The starting design is a 93-residue minibinder whose three helices lie against a thiaminase-2/PQQC domain-containing protein from Wallemia ichthyophaga.

Target sequence: MVDSEDVKLLNLISFAVSNGLREVDMFPNTLTSLNLQFTEVEASETCYAYIRYLYSLRDNDEALVALWALEKIYLDGWSYAKSKDAATSSPSPYTELLDNWTCPSFVNFVDSDLKYQVERLKGGTDKLNDIFSQICQHEISFFQQCLQ

Starting design: MKEPKEEVPRLMYELMKKAGKDGKGHELGNSPDEKVHRKFVILLILAENLEEKAASSNPSGSKKGKPIAARAKGLRRFLLLSLRRLSRRFRRR

Binder helix 1 rests on a largely aromatic target surface that includes Y74, W78, Y80 and F143. Helix 2 runs along the target's I13, V17, L54 and A63, and pairs its own K35, R38 and K39 with the target's glutamates E23, E71 and E139. Helix 3 covers the stretch from target V7 to L21.

All structures and effects described here come from a structural model and, however plausible, remain unverified predictions. Each mutant is compared with the parent sequence, the best design up to that point.

## Mutant 1: positions 15 and 32

L15->K with P32->M leaves predicted binding about the same. In binder helix 2, M32 extends beyond the proline's partner, target W101, to F27 and L97. In helix 1, K15 keeps target F143 and L147 but loses C146. A hydrophobic gain at one site may offset a loss at the other.

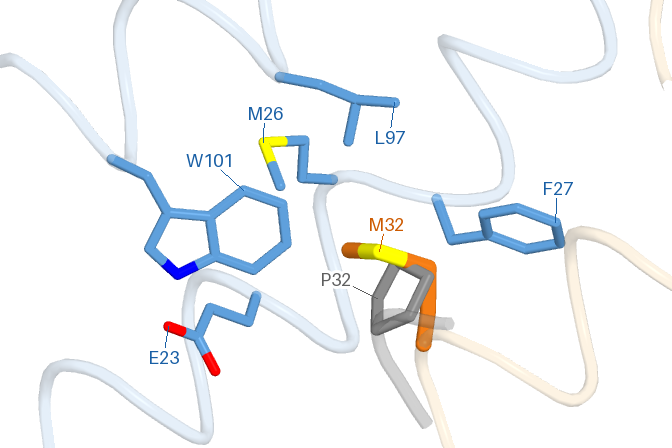
P32->M near target F27, L97 and W101, with the old side chain gray, the new one orange and target residues blue. The close-ups each come from a single predicted structure, whose polar contacts are dashed; the text counts only contacts that most of the models share.

## Mutant 2: positions 3 and 23

E3->Q and G23->D, both in binder loops, are predicted to be harmless. Glutamine removes a negative charge near target D76 but gives up packing on K72, while the new aspartate settles against target L36. Relieving the repulsion brings no evident net benefit.

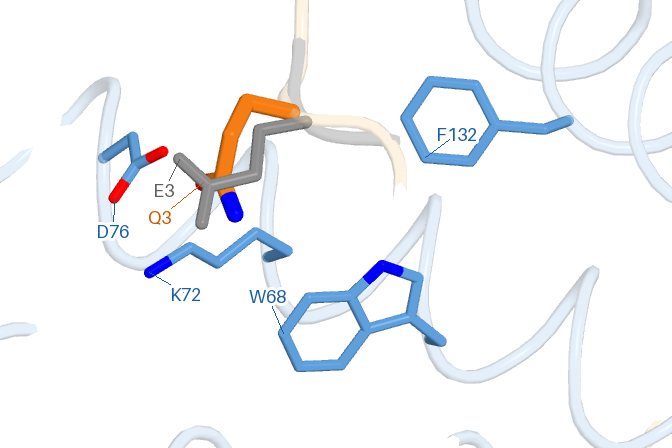
E3->Q beside target W68, K72, D76 and F132.

## Mutant 3: positions 75 and 89

With L75->F and R89->W, the design ranks about level with the parent sequence. The phenylalanine in helix 3 spreads from target I13 onto L10, S14 and V17, but binder L79 loses V17. Binder W89 lies against target E40, as the arginine did. The added bulk seems mostly to redistribute packing.

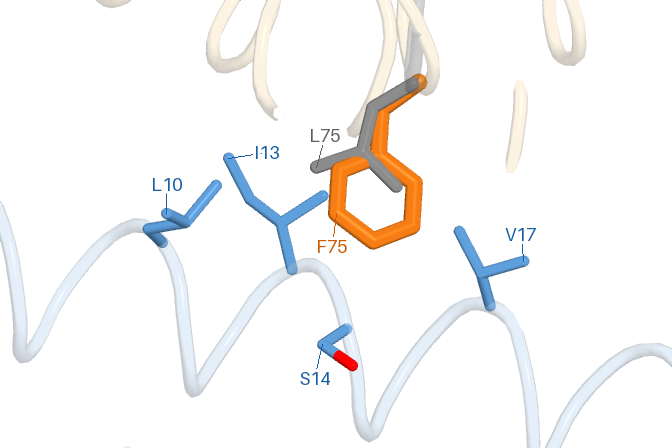
L75->F against target L10, I13, S14 and V17.

## Mutant 4: positions 2 and 9

The mutant carrying K2->M and P9->A is expected to be a stronger binder and becomes the parent sequence. Binder M2 abandons the lysine's hydrogen bonds to target W68 and S133, and A9 keeps Y80 while leaving D76 and G77. Nearby, binder P4 gains target C136, and binder K5 packs on I73 and forms a salt bridge with D76. Replacing proline may regularize helix 1, or releasing the tail may let it settle; neither change is tested alone.

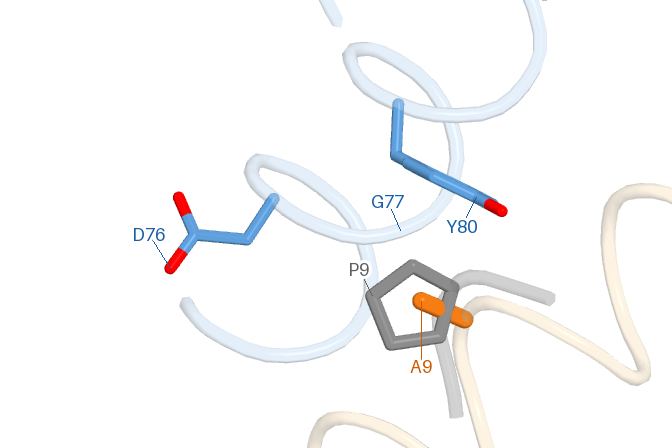
P9->A near target D76, G77 and Y80.

## Mutant 5: positions 12 and 71

Predicted binding is weaker with M12->L and R71->Y. The methionine in helix 1 reaches target Y74, G77, W78 and F143, whereas leucine retains only W78 and F143. In helix 3, tyrosine keeps the hydrogen bond to target S14 but loses the one to N11. Either loss could contribute.

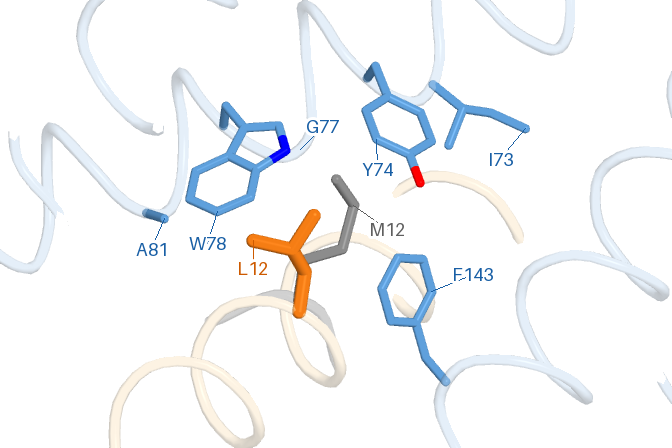
M12->L among target Y74, G77, W78 and F143.

## Mutant 6: positions 26 and 34

H26->Q and E34->Q, in helix 2, make little difference to predicted binding. Binder residue 26 only grazes the target in either form. Binder Q34 stays on target F142 while losing C47, which suggests that the glutamate's charge is dispensable.

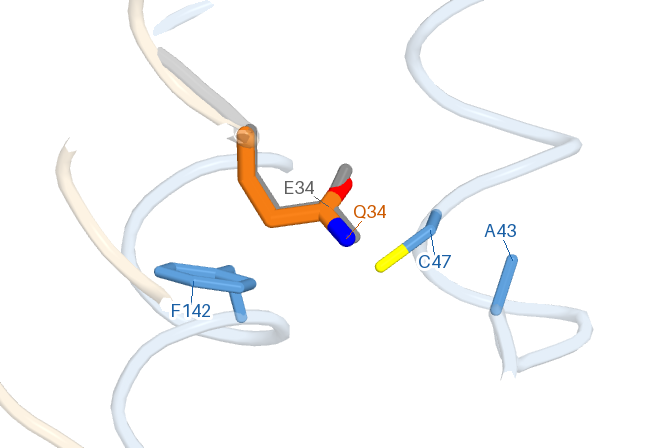
E34->Q near target A43, C47 and F142.

## Mutant 7: positions 10 and 92

Combining R10->H with R92->E leaves the ranking essentially unchanged. The histidine in helix 1 packs against target Y80 and hydrogen-bonds to it, where arginine made only glancing contact. In the tail, binder E92 loses a faint contact with target Y48. Both sites appear peripheral.

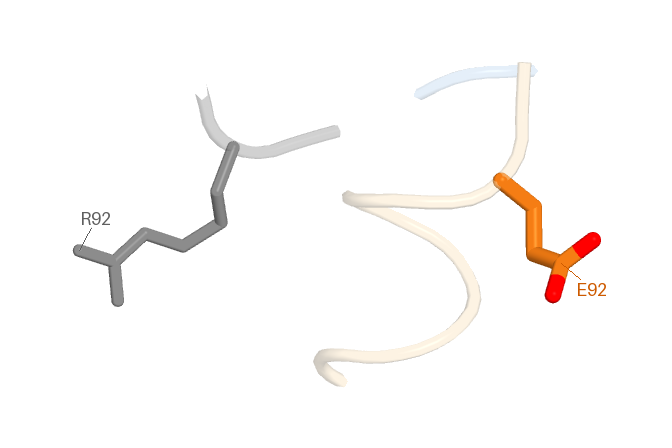
R92->E, with the old binder laid onto the new pose and no target residue close enough to draw.

## Mutant 8: positions 53 and 78

The pair K53->E and F78->L is predicted to be harmless. In helix 2, a salt bridge with target D6 gives way to neighbouring like charges, so that bridge is probably not essential. In helix 3, leucine covers target V17 and L21 as phenylalanine did, apparently without need of a ring.

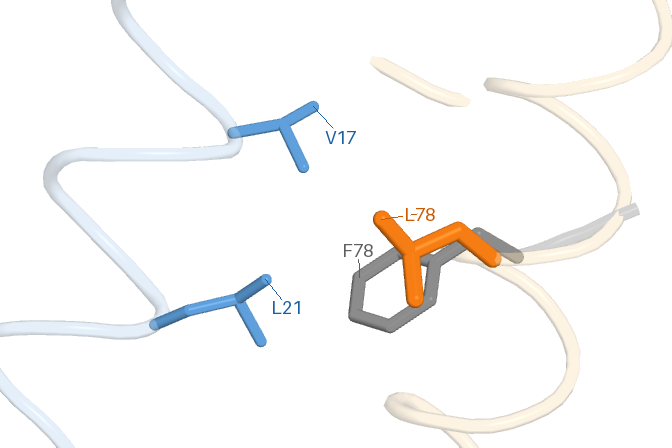
F78->L against target V17 and L21.

## Mutant 9: positions 18 and 83

K18->A with L83->I ranks alongside the parent sequence. Shortening the lysine in helix 1 removes its packing on target L147, and binder residue 83 in helix 3 merely brushes target Y55 before and after. Neither seems to contribute much.

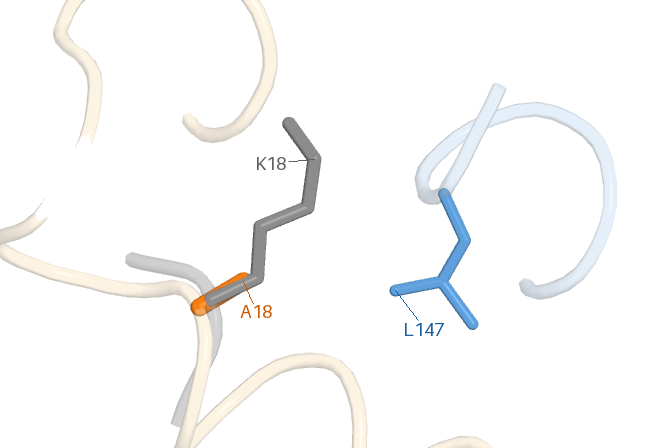
K18->A beside target L147.

## Mutant 10: positions 8 and 12

V8->I and M12->I, both in helix 1, give a design expected to be a weaker binder. Binder I8 trades target E139 for C136, and I12 loses target Y74, as leucine did. That recurring loss suggests that methionine's long, unbranched chain suits this aromatic site, although a second change accompanies it both times.

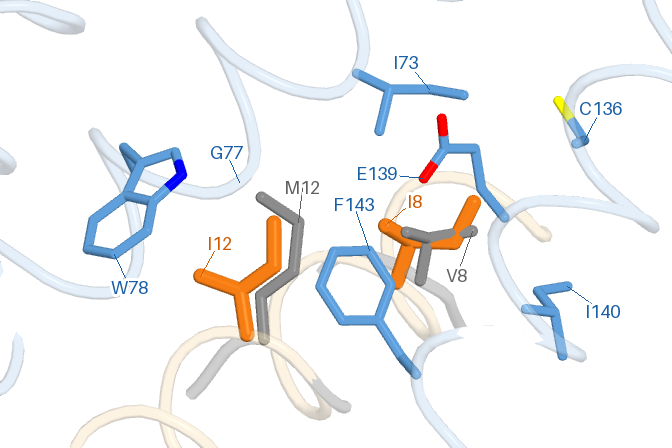
V8->I and M12->I near target I73, W78, C136, I140 and F143.

## Mutant 11: positions 36 and 46

Predicted binding holds steady with V36->K and L46->M in helix 2. The lysine still packs on target G20 and V24, though no longer on E23. The methionine keeps target I13, A63 and L64, and exchanges N60 for L9 and L67. This greasy patch seems to accept either side chain.

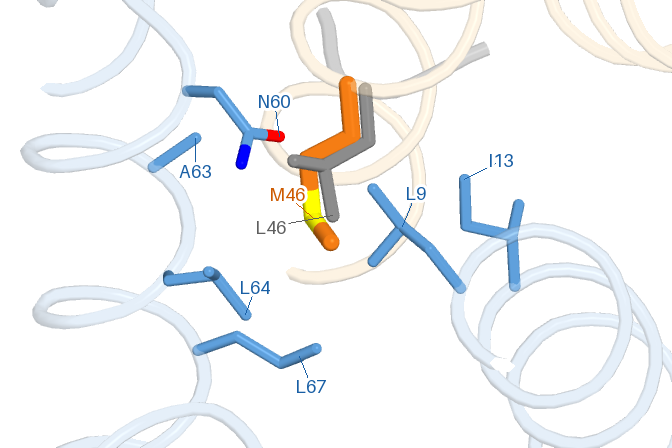
L46->M among target L9, I13, N60, A63, L64 and L67.

## Mutant 12: positions 4 and 20

P4->Y together with G20->M is predicted to be harmful. At the start of helix 1, tyrosine adds target I140 to C136; at its end, methionine packs on target L34, L36, P93 and Y94. Between them, however, binder K5, V8 and M16 lose target I73, E139 and A81, respectively. Bulk at the ends may unseat the helix.

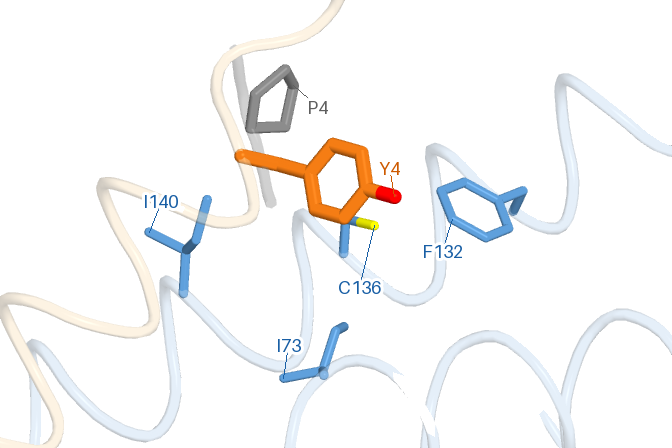
P4->Y near target I73, F132, C136 and I140.

## Mutant 13: positions 9 and 34

The mutant with A9->D and E34->T ranks lower. The aspartate hydrogen-bonds to the backbone of target G77 but brings negative charge near target D76, and binder P4 and K5 lose packing on C136 and I73. The threonine leaves target C47 and almost leaves F142. Since the glutamine mutant tolerates losing C47, the new charge or the weakened F142 contact is the likelier cause.

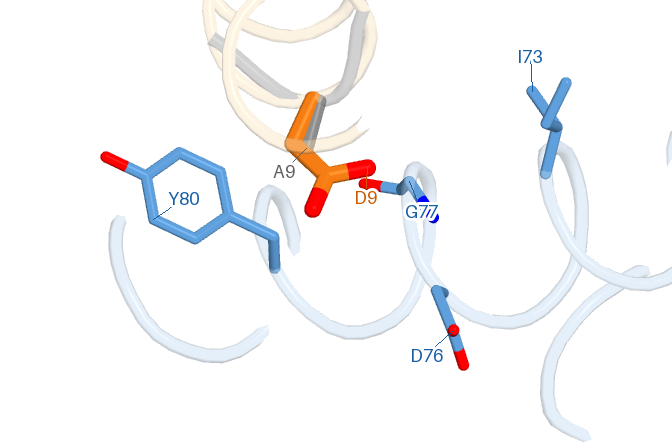
A9->D beside target I73, D76, G77 and Y80.

## Mutant 14: positions 29 and 90

G29->M and F90->W have no appreciable effect on predicted binding. The methionine in helix 2 adds packing on target F27, T30 and L97. In the tail, tryptophan keeps target A43 and C47, loses I51, and meets Y48 through a backbone hydrogen bond. The contacts do not explain why the extra packing goes unrewarded.

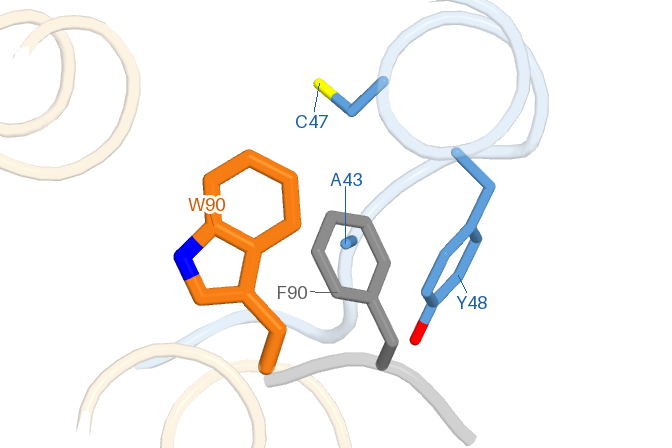
F90->W near target A43, C47 and Y48, with the old binder laid onto the new pose.

## Mutant 15: positions 25 and 38

Introducing G25->P and R38->L into helix 2 weakens predicted binding. Leucine keeps target Y50 and L54 and adds I51, but loses F142 and the arginine's salt bridge with E139. Proline gains target L31, L36 and Y94, while binder S31 and P32 lose their hold on Y74 and W101. The missing charge pair is a plausible cause, as is a backbone constrained by proline.

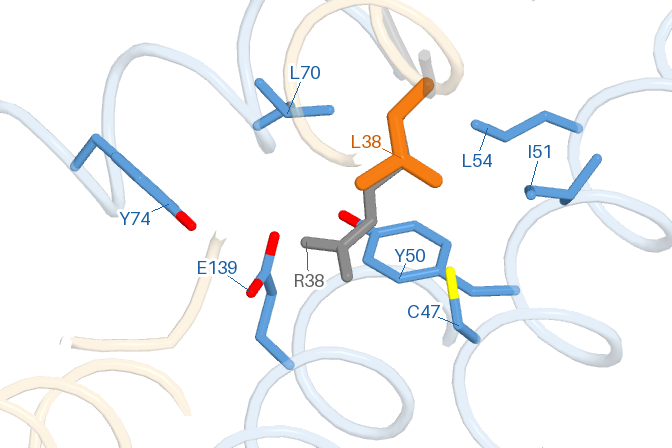
R38->L among target Y50, I51, L54 and E139.

## Mutant 16: positions 31 and 32

With S31->A and P32->L, predicted binding is stronger, and this mutant becomes the parent sequence. Alanine gives up a hydrogen bond to target Y74 and packs on F143 as well as F142. Leucine adds target L97 to F27 and W101. Both residues favor helices and suit these nonpolar surroundings. Methionine at position 32 reaches the same partners in mutant 1 without a net gain, however, so that packing alone may not explain the result.

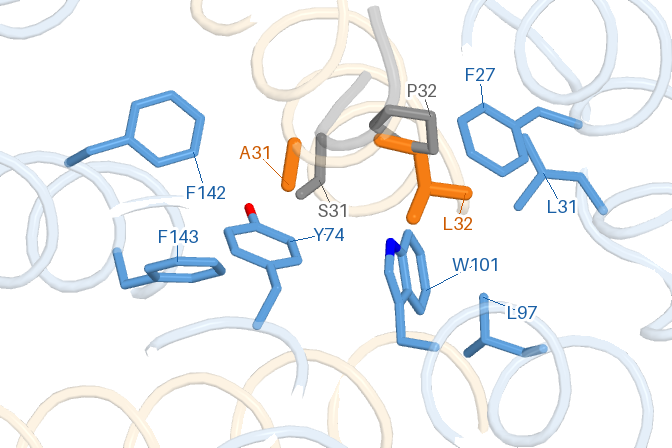
S31->A and P32->L against target F27, L97, W101, F142 and F143.

## Mutant 17: positions 64 and 65

K64->R and G65->A, in helix 3, are predicted to be harmless. Arginine packs on target D3 and S4, where lysine only skimmed V2, and alanine comes lightly against target V2. Contacts with this probably mobile end of the target seem to count for little.

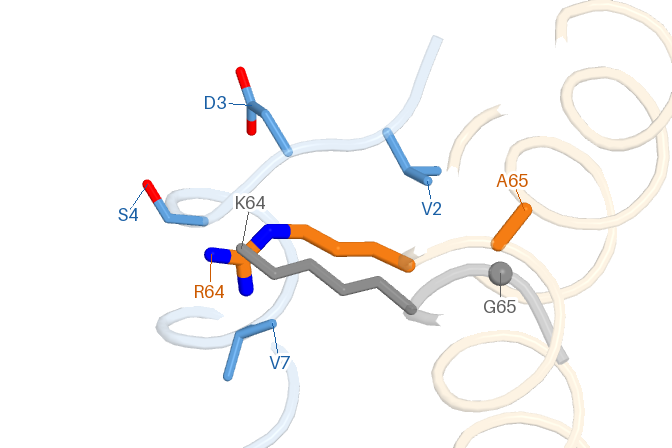
K64->R and G65->A near target V2, D3, S4 and V7.

## Mutant 18: positions 8 and 16

The design bearing V8->A and M16->I is expected to be a weaker binder. Alanine keeps target I73 but cannot reach E139, I140 or F143. Isoleucine retains target W78 and Y94 but falls short of L97 and L98. Both changes thin the packing of helix 1, which probably accounts for the decline.

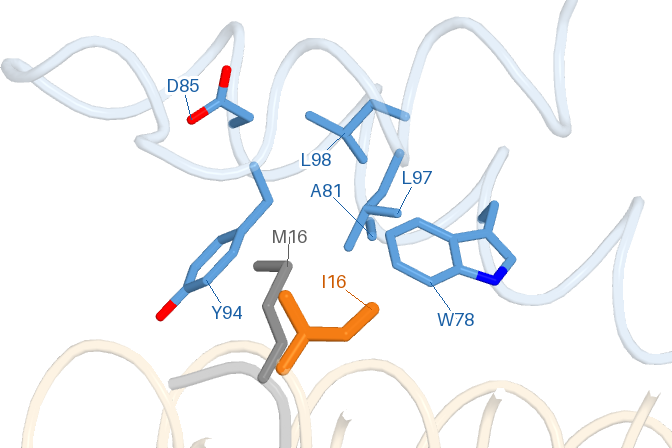
M16->I near target W78, Y94, L97 and L98.

## The final design

The best design overall is mutant 16, which carries K2->M, P9->A, S31->A and P32->L. It ranks far higher than the starting design, and its interface is predicted with confidence.

Final design: MMEPKEEVARLMYELMKKAGKDGKGHELGNALDEKVHRKFVILLILAENLEEKAASSNPSGSKKGKPIAARAKGLRRFLLLSLRRLSRRFRRR

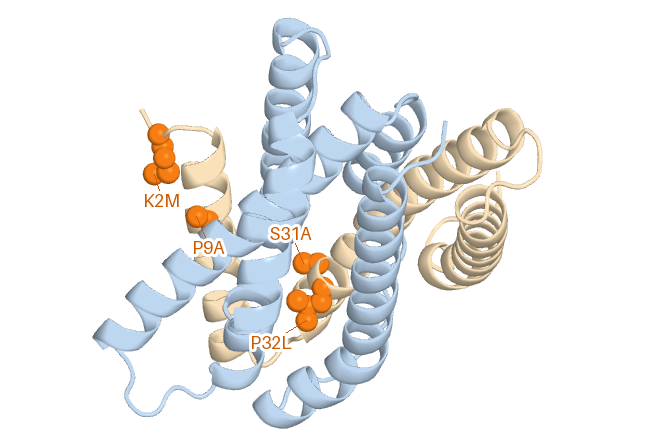
The final complex, with the target pale blue, the binder pale orange and side chains that differ from the start as orange spheres.

## What the target wants from a binder

Because the changes come in pairs, preferences at single positions are inferences. On helix 1, the predictions favor valine at binder position 8, against target I73, I140 and F143, and a small, uncharged residue at 9. They favor long, flexible methionines at 12 and 16, reaching target Y74 and W78 and onward to L97 and L98.

On helix 2, they favor alanine at 31 against target F142 and F143, leucine at 32 against F27, L97 and W101, and arginine at 38 paired with E139. Binder K35 and K39 supply further salt bridges, and I42 and L43 pack on the aliphatic surface around target I13 and A63, though these positions go untested. Binder positions 46, 75 and 78 each accept more than one hydrophobic side chain, while 10, 18, 53, 64 and 92 appear tolerant.

The predictions argue against branched replacements for methionines 12 and 16, resizing valine 8, aspartate at 9, bulk at both ends of helix 1, and losing arginine 38 alongside a new proline at 25. They favor a close fit in the central hydrophobic sites over extra contacts at the edges.